A tyrosine on a helix is the most distinctive residue of this site on peptide deformylase, the enzyme that removes the formyl group from newly made proteins. The binder is a nanobody, and numbering runs sequentially along each chain, not by an antibody scheme. All structures and outcomes here are computed, with no affinity measurement behind them.

Target sequence: MIKPIVTSPLMLRAPGEDADPTDALDAQVGQDLLDTLEAHRHECVGMAANMIGVRKRIIVAVEGTRSLLMYNPEVLEGTGAYETEEGCLSLPGTRPCTRFRTIRVRYLDERGHERTGSFSGYMAQIIQHEVDHTNGILI

Starting nanobody: QVQLVESGGGLVRTGGSLRLSCAASGSINDPLIFKWYRQAPGLQREWIATILPDGGTDYASSVEGRFTGSRENEETVYLYLNNLEPEDTAVYYCEVLLALRRETYWGQGTQVTVSS

Predicted structure:
Amino acid sequence: MIKPIVTSPLMLRAPGEDADPTDALDAQVGQDLLDTLEAHRHECVGMAANMIGVRKRIIVAVEGTRSLLMYNPEVLEGTGAYETEEGCLSLPGTRPCTRFRTIRVRYLDERGHERTGSFSGYMAQIIQHEVDHTNGILI
Amino acid sequence: QVQLVESGGGLVRTGGSLRLSCAASGSINDPLIFKWYRQAPGLQREWIATILPDGGTDYASSVEGRFTGSRENEETVYLYLNNLEPEDTAVYYCEVLLALRRETYWGQGTQVTVSS
Repeated sequence: MIKPIVTSPLMLRAPGEDADPTDALDAQVGQDLLDTLEAHRHECVGMAANMIGVRKRIIVAVEGTRSLLMYNPEVLEGTGAYETEEGCLSLPGTRPCTRFRTIRVRYLDERGHERTGSFSGYMAQIIQHEVDHTNGILI
Repeated sequence: QVQLVESGGGLVRTGGSLRLSCAASGSINDPLIFKWYRQAPGLQREWIATILPDGGTDYASSVEGRFTGSRENEETVYLYLNNLEPEDTAVYYCEVLLALRRETYWGQGTQVTVSS
């Protein structure tokens, strides 16, 4: 289901809880993220569950022609730090941040299998942005 | 700084075709989302097409099936205008969104005139 985008800083500052992709409610949140990102693909390349009003550690990021859904994503390490500014669909303006050019990420896929992936470039920046949202960081 | 240049407009007869192009240049470190708009005299600017970083496209119902967007590379897109009608006469504008910074830039527009 396509969900409204949250614009309240109070909701966005709340850290998310761990999710279980095999739980029917958490799986539905994942599907709602996919549907909501698809409706916003003309302006948006990633989304976190708190942006649709759910305090869970669930993100989606665009990878080529696919949307990649991650449950409980954790950046394990990163290299090639750089400074940039980022905007968010939920917030006006941009905010400065430090990002890594290459990251390793541990997450659960939508079947509940643990994955570890390496990401670089735009995908790495998108994932780091959305992981910040799951930690209640306004970015 | 990012600059956008549209080109390819002109005068064409009903049933004719044109290819518009939009090229972005400058300091670009973002995935680019391109959109095409048009504005006929006395009317509101109308969204007509979106071209995503992966080349995916979406169209307004008024042009679907007749107009085709394509992505040549990360910084250049085309809009193919087919089976043109007098009602398609407008200035055609390109917009680009830098998806990570969420900054928007507009081109100057290119005139399309469809004669009967």

Initially, CDR1 meets the target's Tyr122, His42 and Glu43, CDR2 meets Arg41, His42 and Thr65, and CDR3 reaches Glu43, Val45, Glu85, the Gly87–Leu89 loop and Gln125. The starting design is the first running best, against which candidates are compared.

Gly56Glu, in CDR2, ranks about the same. The glycine has no stable contact, whereas glutamate forms a salt bridge with the target's Arg41. The new pairing brings no evident gain, and the substitution is not kept.

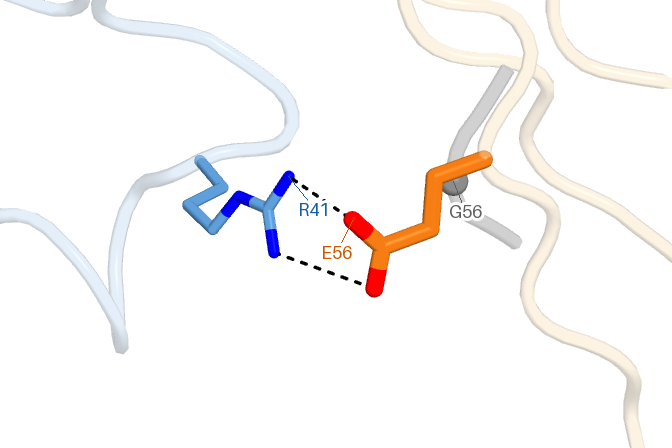
Gly56Glu beside Arg41, with the old side chain gray, the new one orange and target residues blue. Dashes in these pictures mark polar contacts in a single prediction; the discussion ignores those that don't recur across predictions.

Gly56Leu also leaves the ranking essentially unchanged. Leucine only grazes the target's Arg41, so this position appears to tolerate charged and nonpolar side chains alike. Glycine stays.

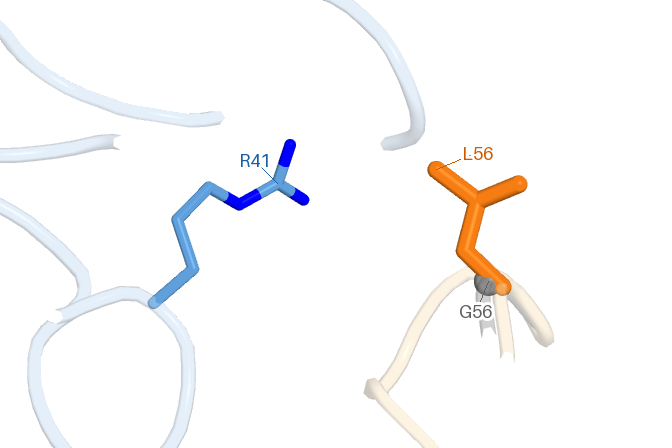
Gly56Leu with the target's Arg41.

Asp30Trp, in CDR1, ranks worse. Aspartate hydrogen-bonds through its backbone to the target's Tyr122, while the tryptophan variant cannot be placed reliably. A bulky ring may disturb the loop shape behind that bond.

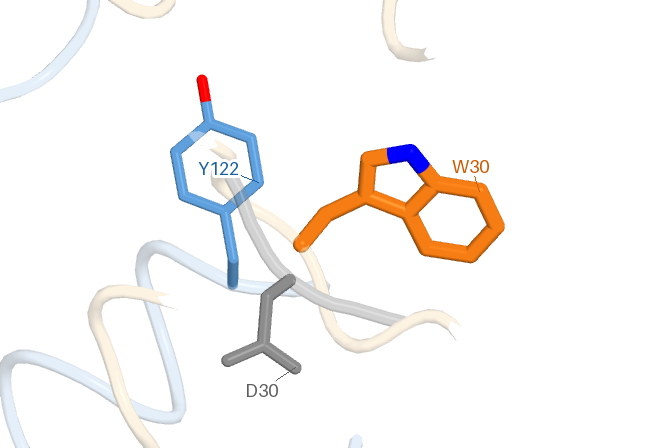
Asp30Trp with the target's Tyr122.

With Arg102Trp, in CDR3, predicted binding is much weaker. Arginine forms a salt bridge with the target's Glu43, hydrogen-bonds to its backbone and lies against Gly87, Cys88 and Leu89. Tryptophan lacks the charge and flexible reach for this role, which may explain why no dependable pose emerges.

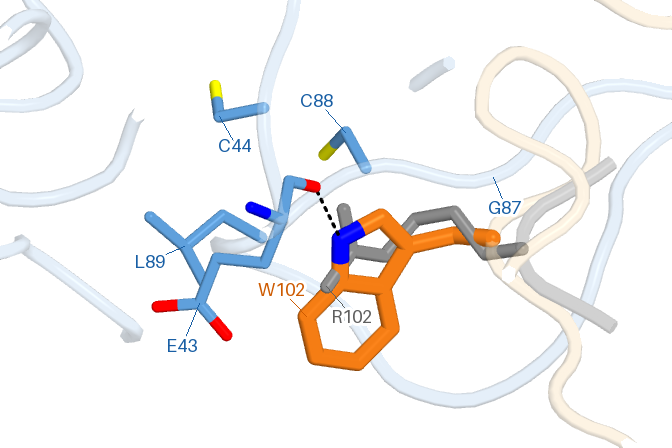
Arg102Trp with the target's Glu43, Cys44 and Gly87–Leu89.

A candidate combining Asp30Gln, Ile33Val and Leu52Gln ranks far worse. The original residues contact the target's Tyr122, His42 and Glu43, and Arg41, respectively. The variant's placement is uncertain, and the loss cannot be assigned to one substitution.

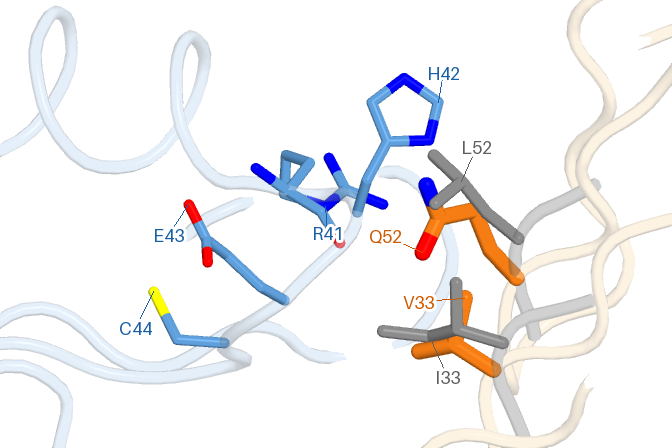
Ile33Val and Leu52Gln with the target's Arg41–Cys44.

Arg101Glu, in CDR3, weakens predicted binding sharply. Arginine rests against the target's Glu85 in a salt bridge, and the variant has no trustworthy pose. Reversing the charge probably turns attraction into repulsion.

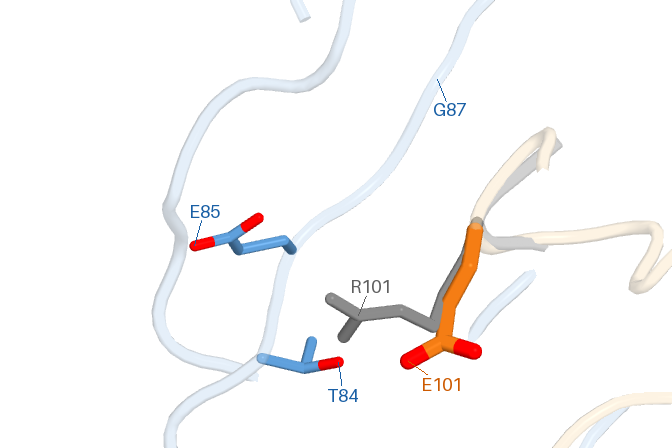
Arg101Glu, laid onto the earlier design's pose, with the target's Thr84, Glu85 and Gly87.

Asn29Ser, in CDR1, ranks far worse. Asparagine only brushes the target's Tyr122, yet the serine variant finds no reliable binding position. So light a contact does not explain the loss.

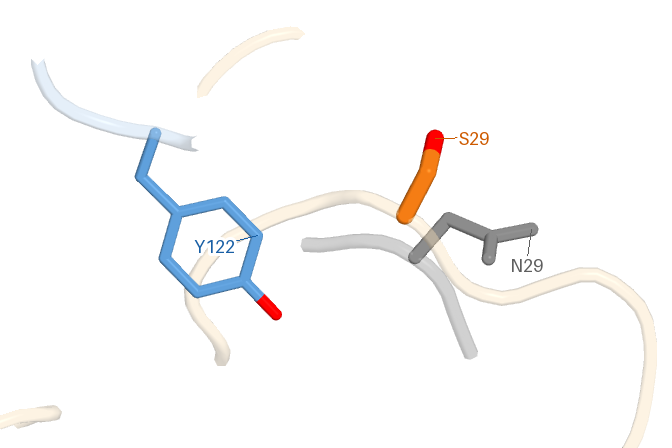
Asn29Ser with the target's Tyr122.

For Asp30Ile, predicted binding is much weaker. The backbone bond to the target's Tyr122 gives way to an uncertain pose. As with tryptophan, a nonpolar side chain may fail to support the loop conformation that aspartate allows.

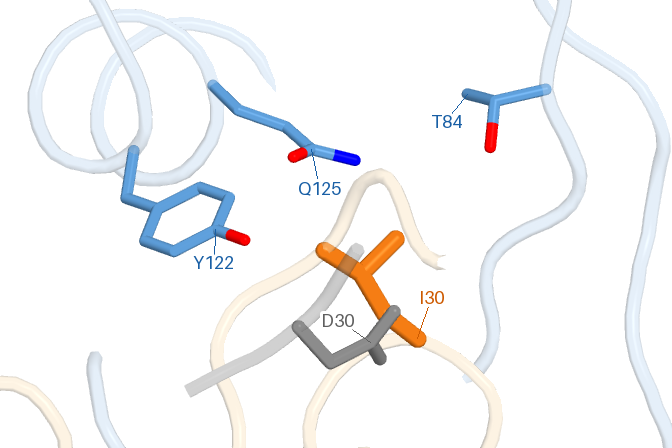
Asp30Ile with the target's Thr84, Tyr122 and Gln125.

Pro53Phe, in CDR2, ranks better. Proline makes no lasting contact, but phenylalanine settles against the target's Tyr122, and the added aromatic packing plausibly supplies the gain. This candidate becomes the running best.

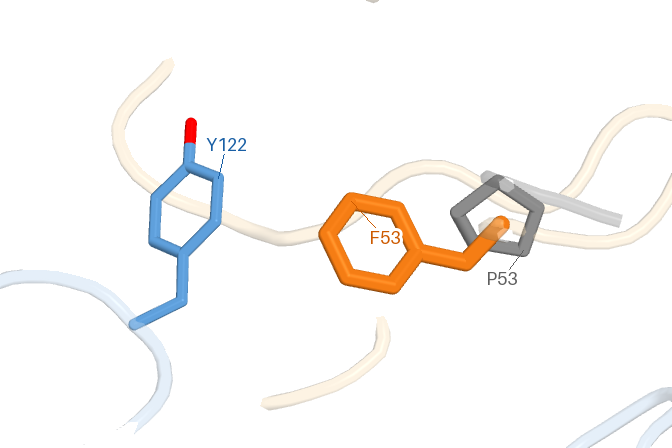
Pro53Phe with the target's Tyr122.

Together, Pro31Arg, Ile33Lys and Phe53Asn rank far worse, and the pose becomes unreliable. Pro31 and Phe53 lie against the target's Tyr122, and Ile33 against His42 and Glu43. Replacing this nonpolar surface with charged and polar groups is a likely cause, although the individual effects are unresolved.

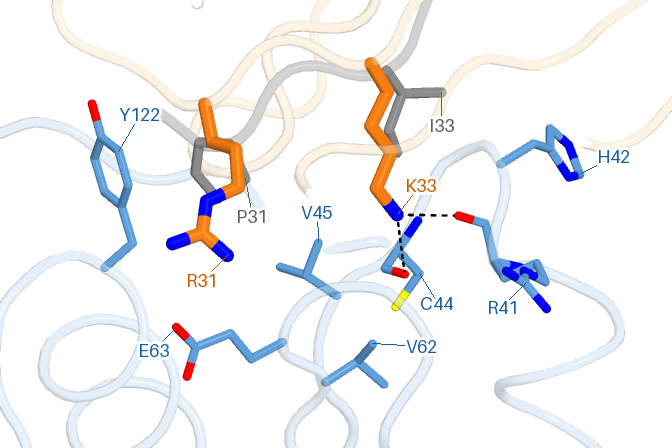
Ile33Lys and Pro31Arg with target residues including Arg41, His42 and Tyr122.

Leu32Gly, in CDR1, makes predicted binding much stronger. Neither residue holds a contact with the target. Elsewhere, the binder's framework residue Glu74 gains a hydrogen bond and packing with the target's Tyr122, while Arg102 loses its packing against Leu89. The effect seems indirect, perhaps because glycine's small size and backbone freedom let the nanobody seat differently. Gly32 joins Phe53 in the running best.

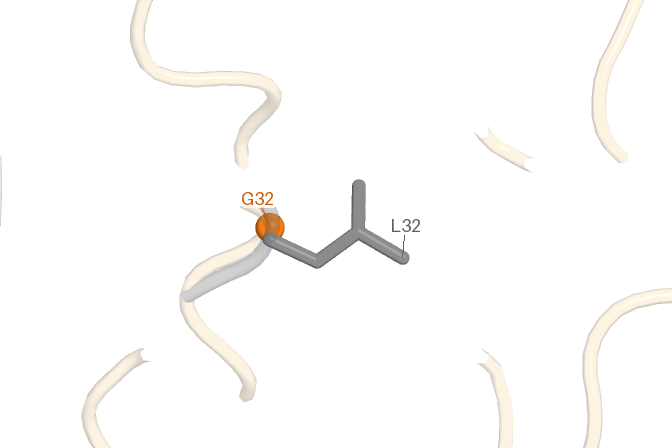
Leu32Gly, with no target residue near enough to draw.

The CDR2 combination Asp54Asn, Gly56Glu and Thr57Val ranks better. Asp54 forms a salt bridge with the target's Arg41 and touches Thr65, whereas Asn54 lies against Gly64 and hydrogen-bonds to its backbone. Glu56 now pairs with Arg41, and position 57 stays out of contact. The binder's Lys35 and Thr50 pick up packing against the target's His42, with Lys35 also bonding to its backbone. Glu56 may free position 54 for a new partner, but it made no clear difference alone earlier, and credit belongs to the set. All three substitutions are carried forward.

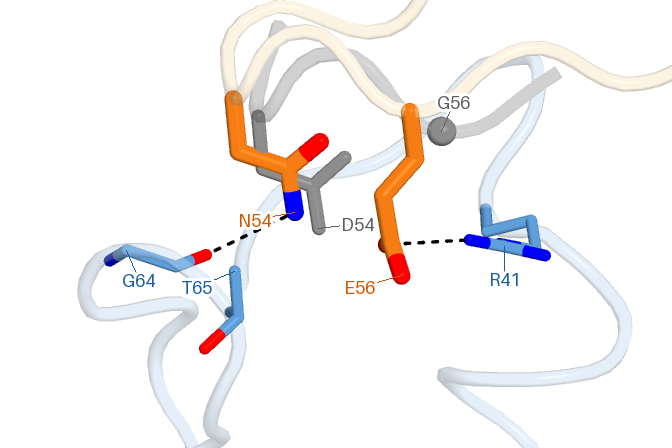
Asp54Asn and Gly56Glu with the target's Arg41, Gly64 and Thr65.

With Asp30Asn, Arg101Ser and Arg102Ser, predicted binding is much weaker. Asn30 preserves the backbone bond to the target's Tyr122, and Ser101 packs against Glu86 where arginine by now makes only glancing contacts. Ser102 gives up the salt bridge and hydrogen bond to Glu43 and merely skims Cys88 and Leu89. The binder's Glu74 also loses its bond to Tyr122, though Pro31 and Leu100 gain packing against the target's Ile126, and Leu100 against Val45. Losing Arg102 is a plausible cause, but this candidate does not isolate it.

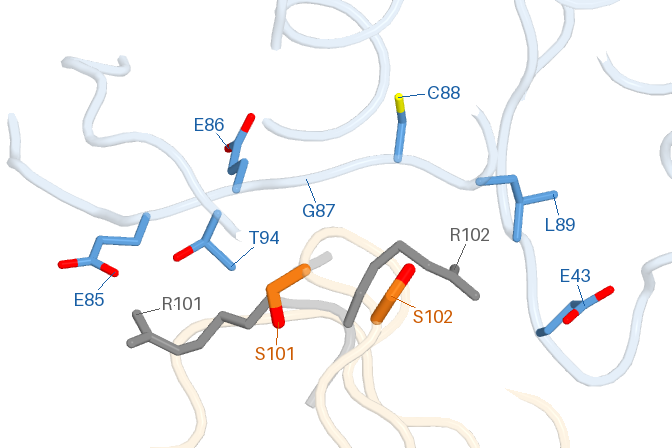
Arg102Ser and Arg101Ser with target residues including Glu43, Glu86, Cys88 and Leu89.

Asn29Ile, Leu97Gly and Leu100Ile jointly rank far worse. Ile29 reaches the target's Tyr82, and Ile100 retains the Gly87 backbone bond and Gln125 packing while adding Glu86. Gly97, however, forfeits leucine's packing against Glu43. The backbone bond to Tyr122 shifts from the binder's Asp30 to Ile28, and Lys35 lets go of the target's His42, while Leu52 gains His42 and Pro31 gains Ile126. The new contacts apparently do not offset those lost, though no substitution can be singled out.

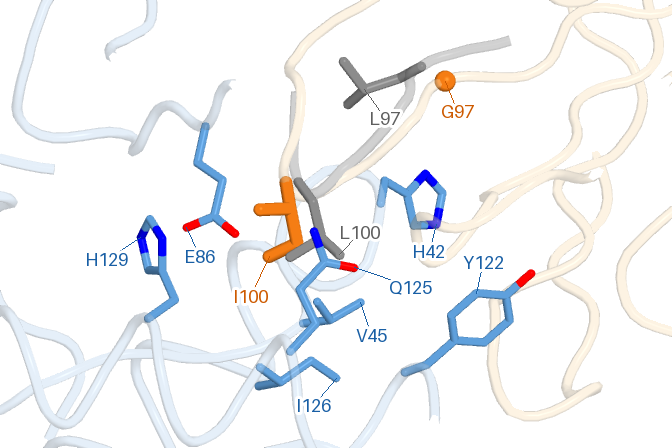
Leu100Ile and Leu97Gly with target residues including His42, Glu86 and Gln125.

Ile33Val, in CDR1, ranks worse on its own. Isoleucine spans the target's His42 and Glu43, while the shorter valine reaches only His42. The binder's Asp58 gains a hydrogen bond to His42, but Lys35 loses its hold there. Isoleucine's extra carbon appears to improve the fit against this loop, and it stays.

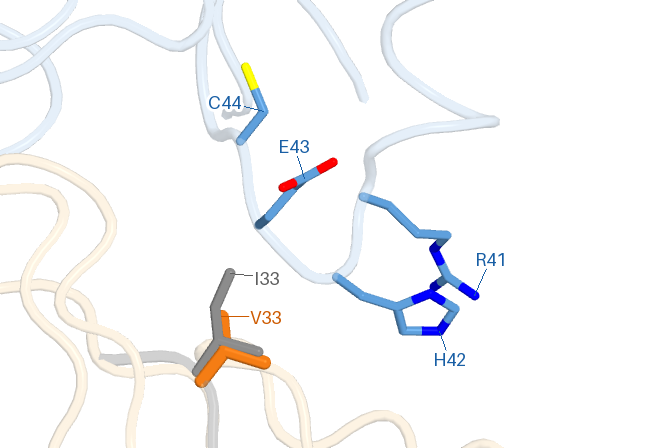
Ile33Val with the target's Arg41–Cys44.

The best design overall carries Leu32Gly, Pro53Phe, Asp54Asn, Gly56Glu and Thr57Val. It ranks far better than the start, and its interface is modelled with confidence.

Final nanobody: QVQLVESGGGLVRTGGSLRLSCAASGSINDPGIFKWYRQAPGLQREWIATILFNGEVDYASSVEGRFTGSRENEETVYLYLNNLEPEDTAVYYCEVLLALRRETYWGQGTQVTVSS

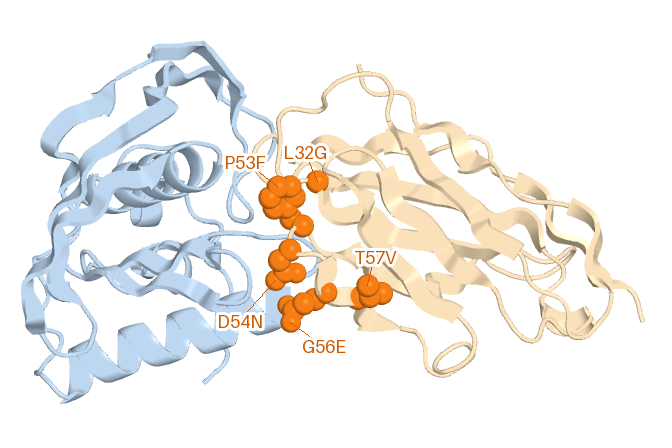
The final complex, with the target pale blue, the binder pale orange and side chains that differ from the start as orange spheres.

The predictions favor a binder that surrounds the target's Tyr122 with aromatic packing from Phe53, nonpolar contact from Pro31, and hydrogen bonds from Glu74 and the Asp30 backbone, apparently helped by glycine at 32. Along the target's Arg41–Val45 loop, they favor acidic partners for Arg41 (Glu56 and Asp58), Lys35 at His42, and nonpolar packing from Ile33, Leu52, Leu97 and Ala99. In CDR3, position 102 suits a long, positive side chain linking the target's Glu43 to Gly87–Leu89, while Leu100 pairs its backbone with Gly87. Asn54 adds a polar contact with the target's Gly64. The predictions disfavor large nonpolar residues at binder position 30, serine at 29, valine at 33, negative charge at 101 and replacement of Arg102.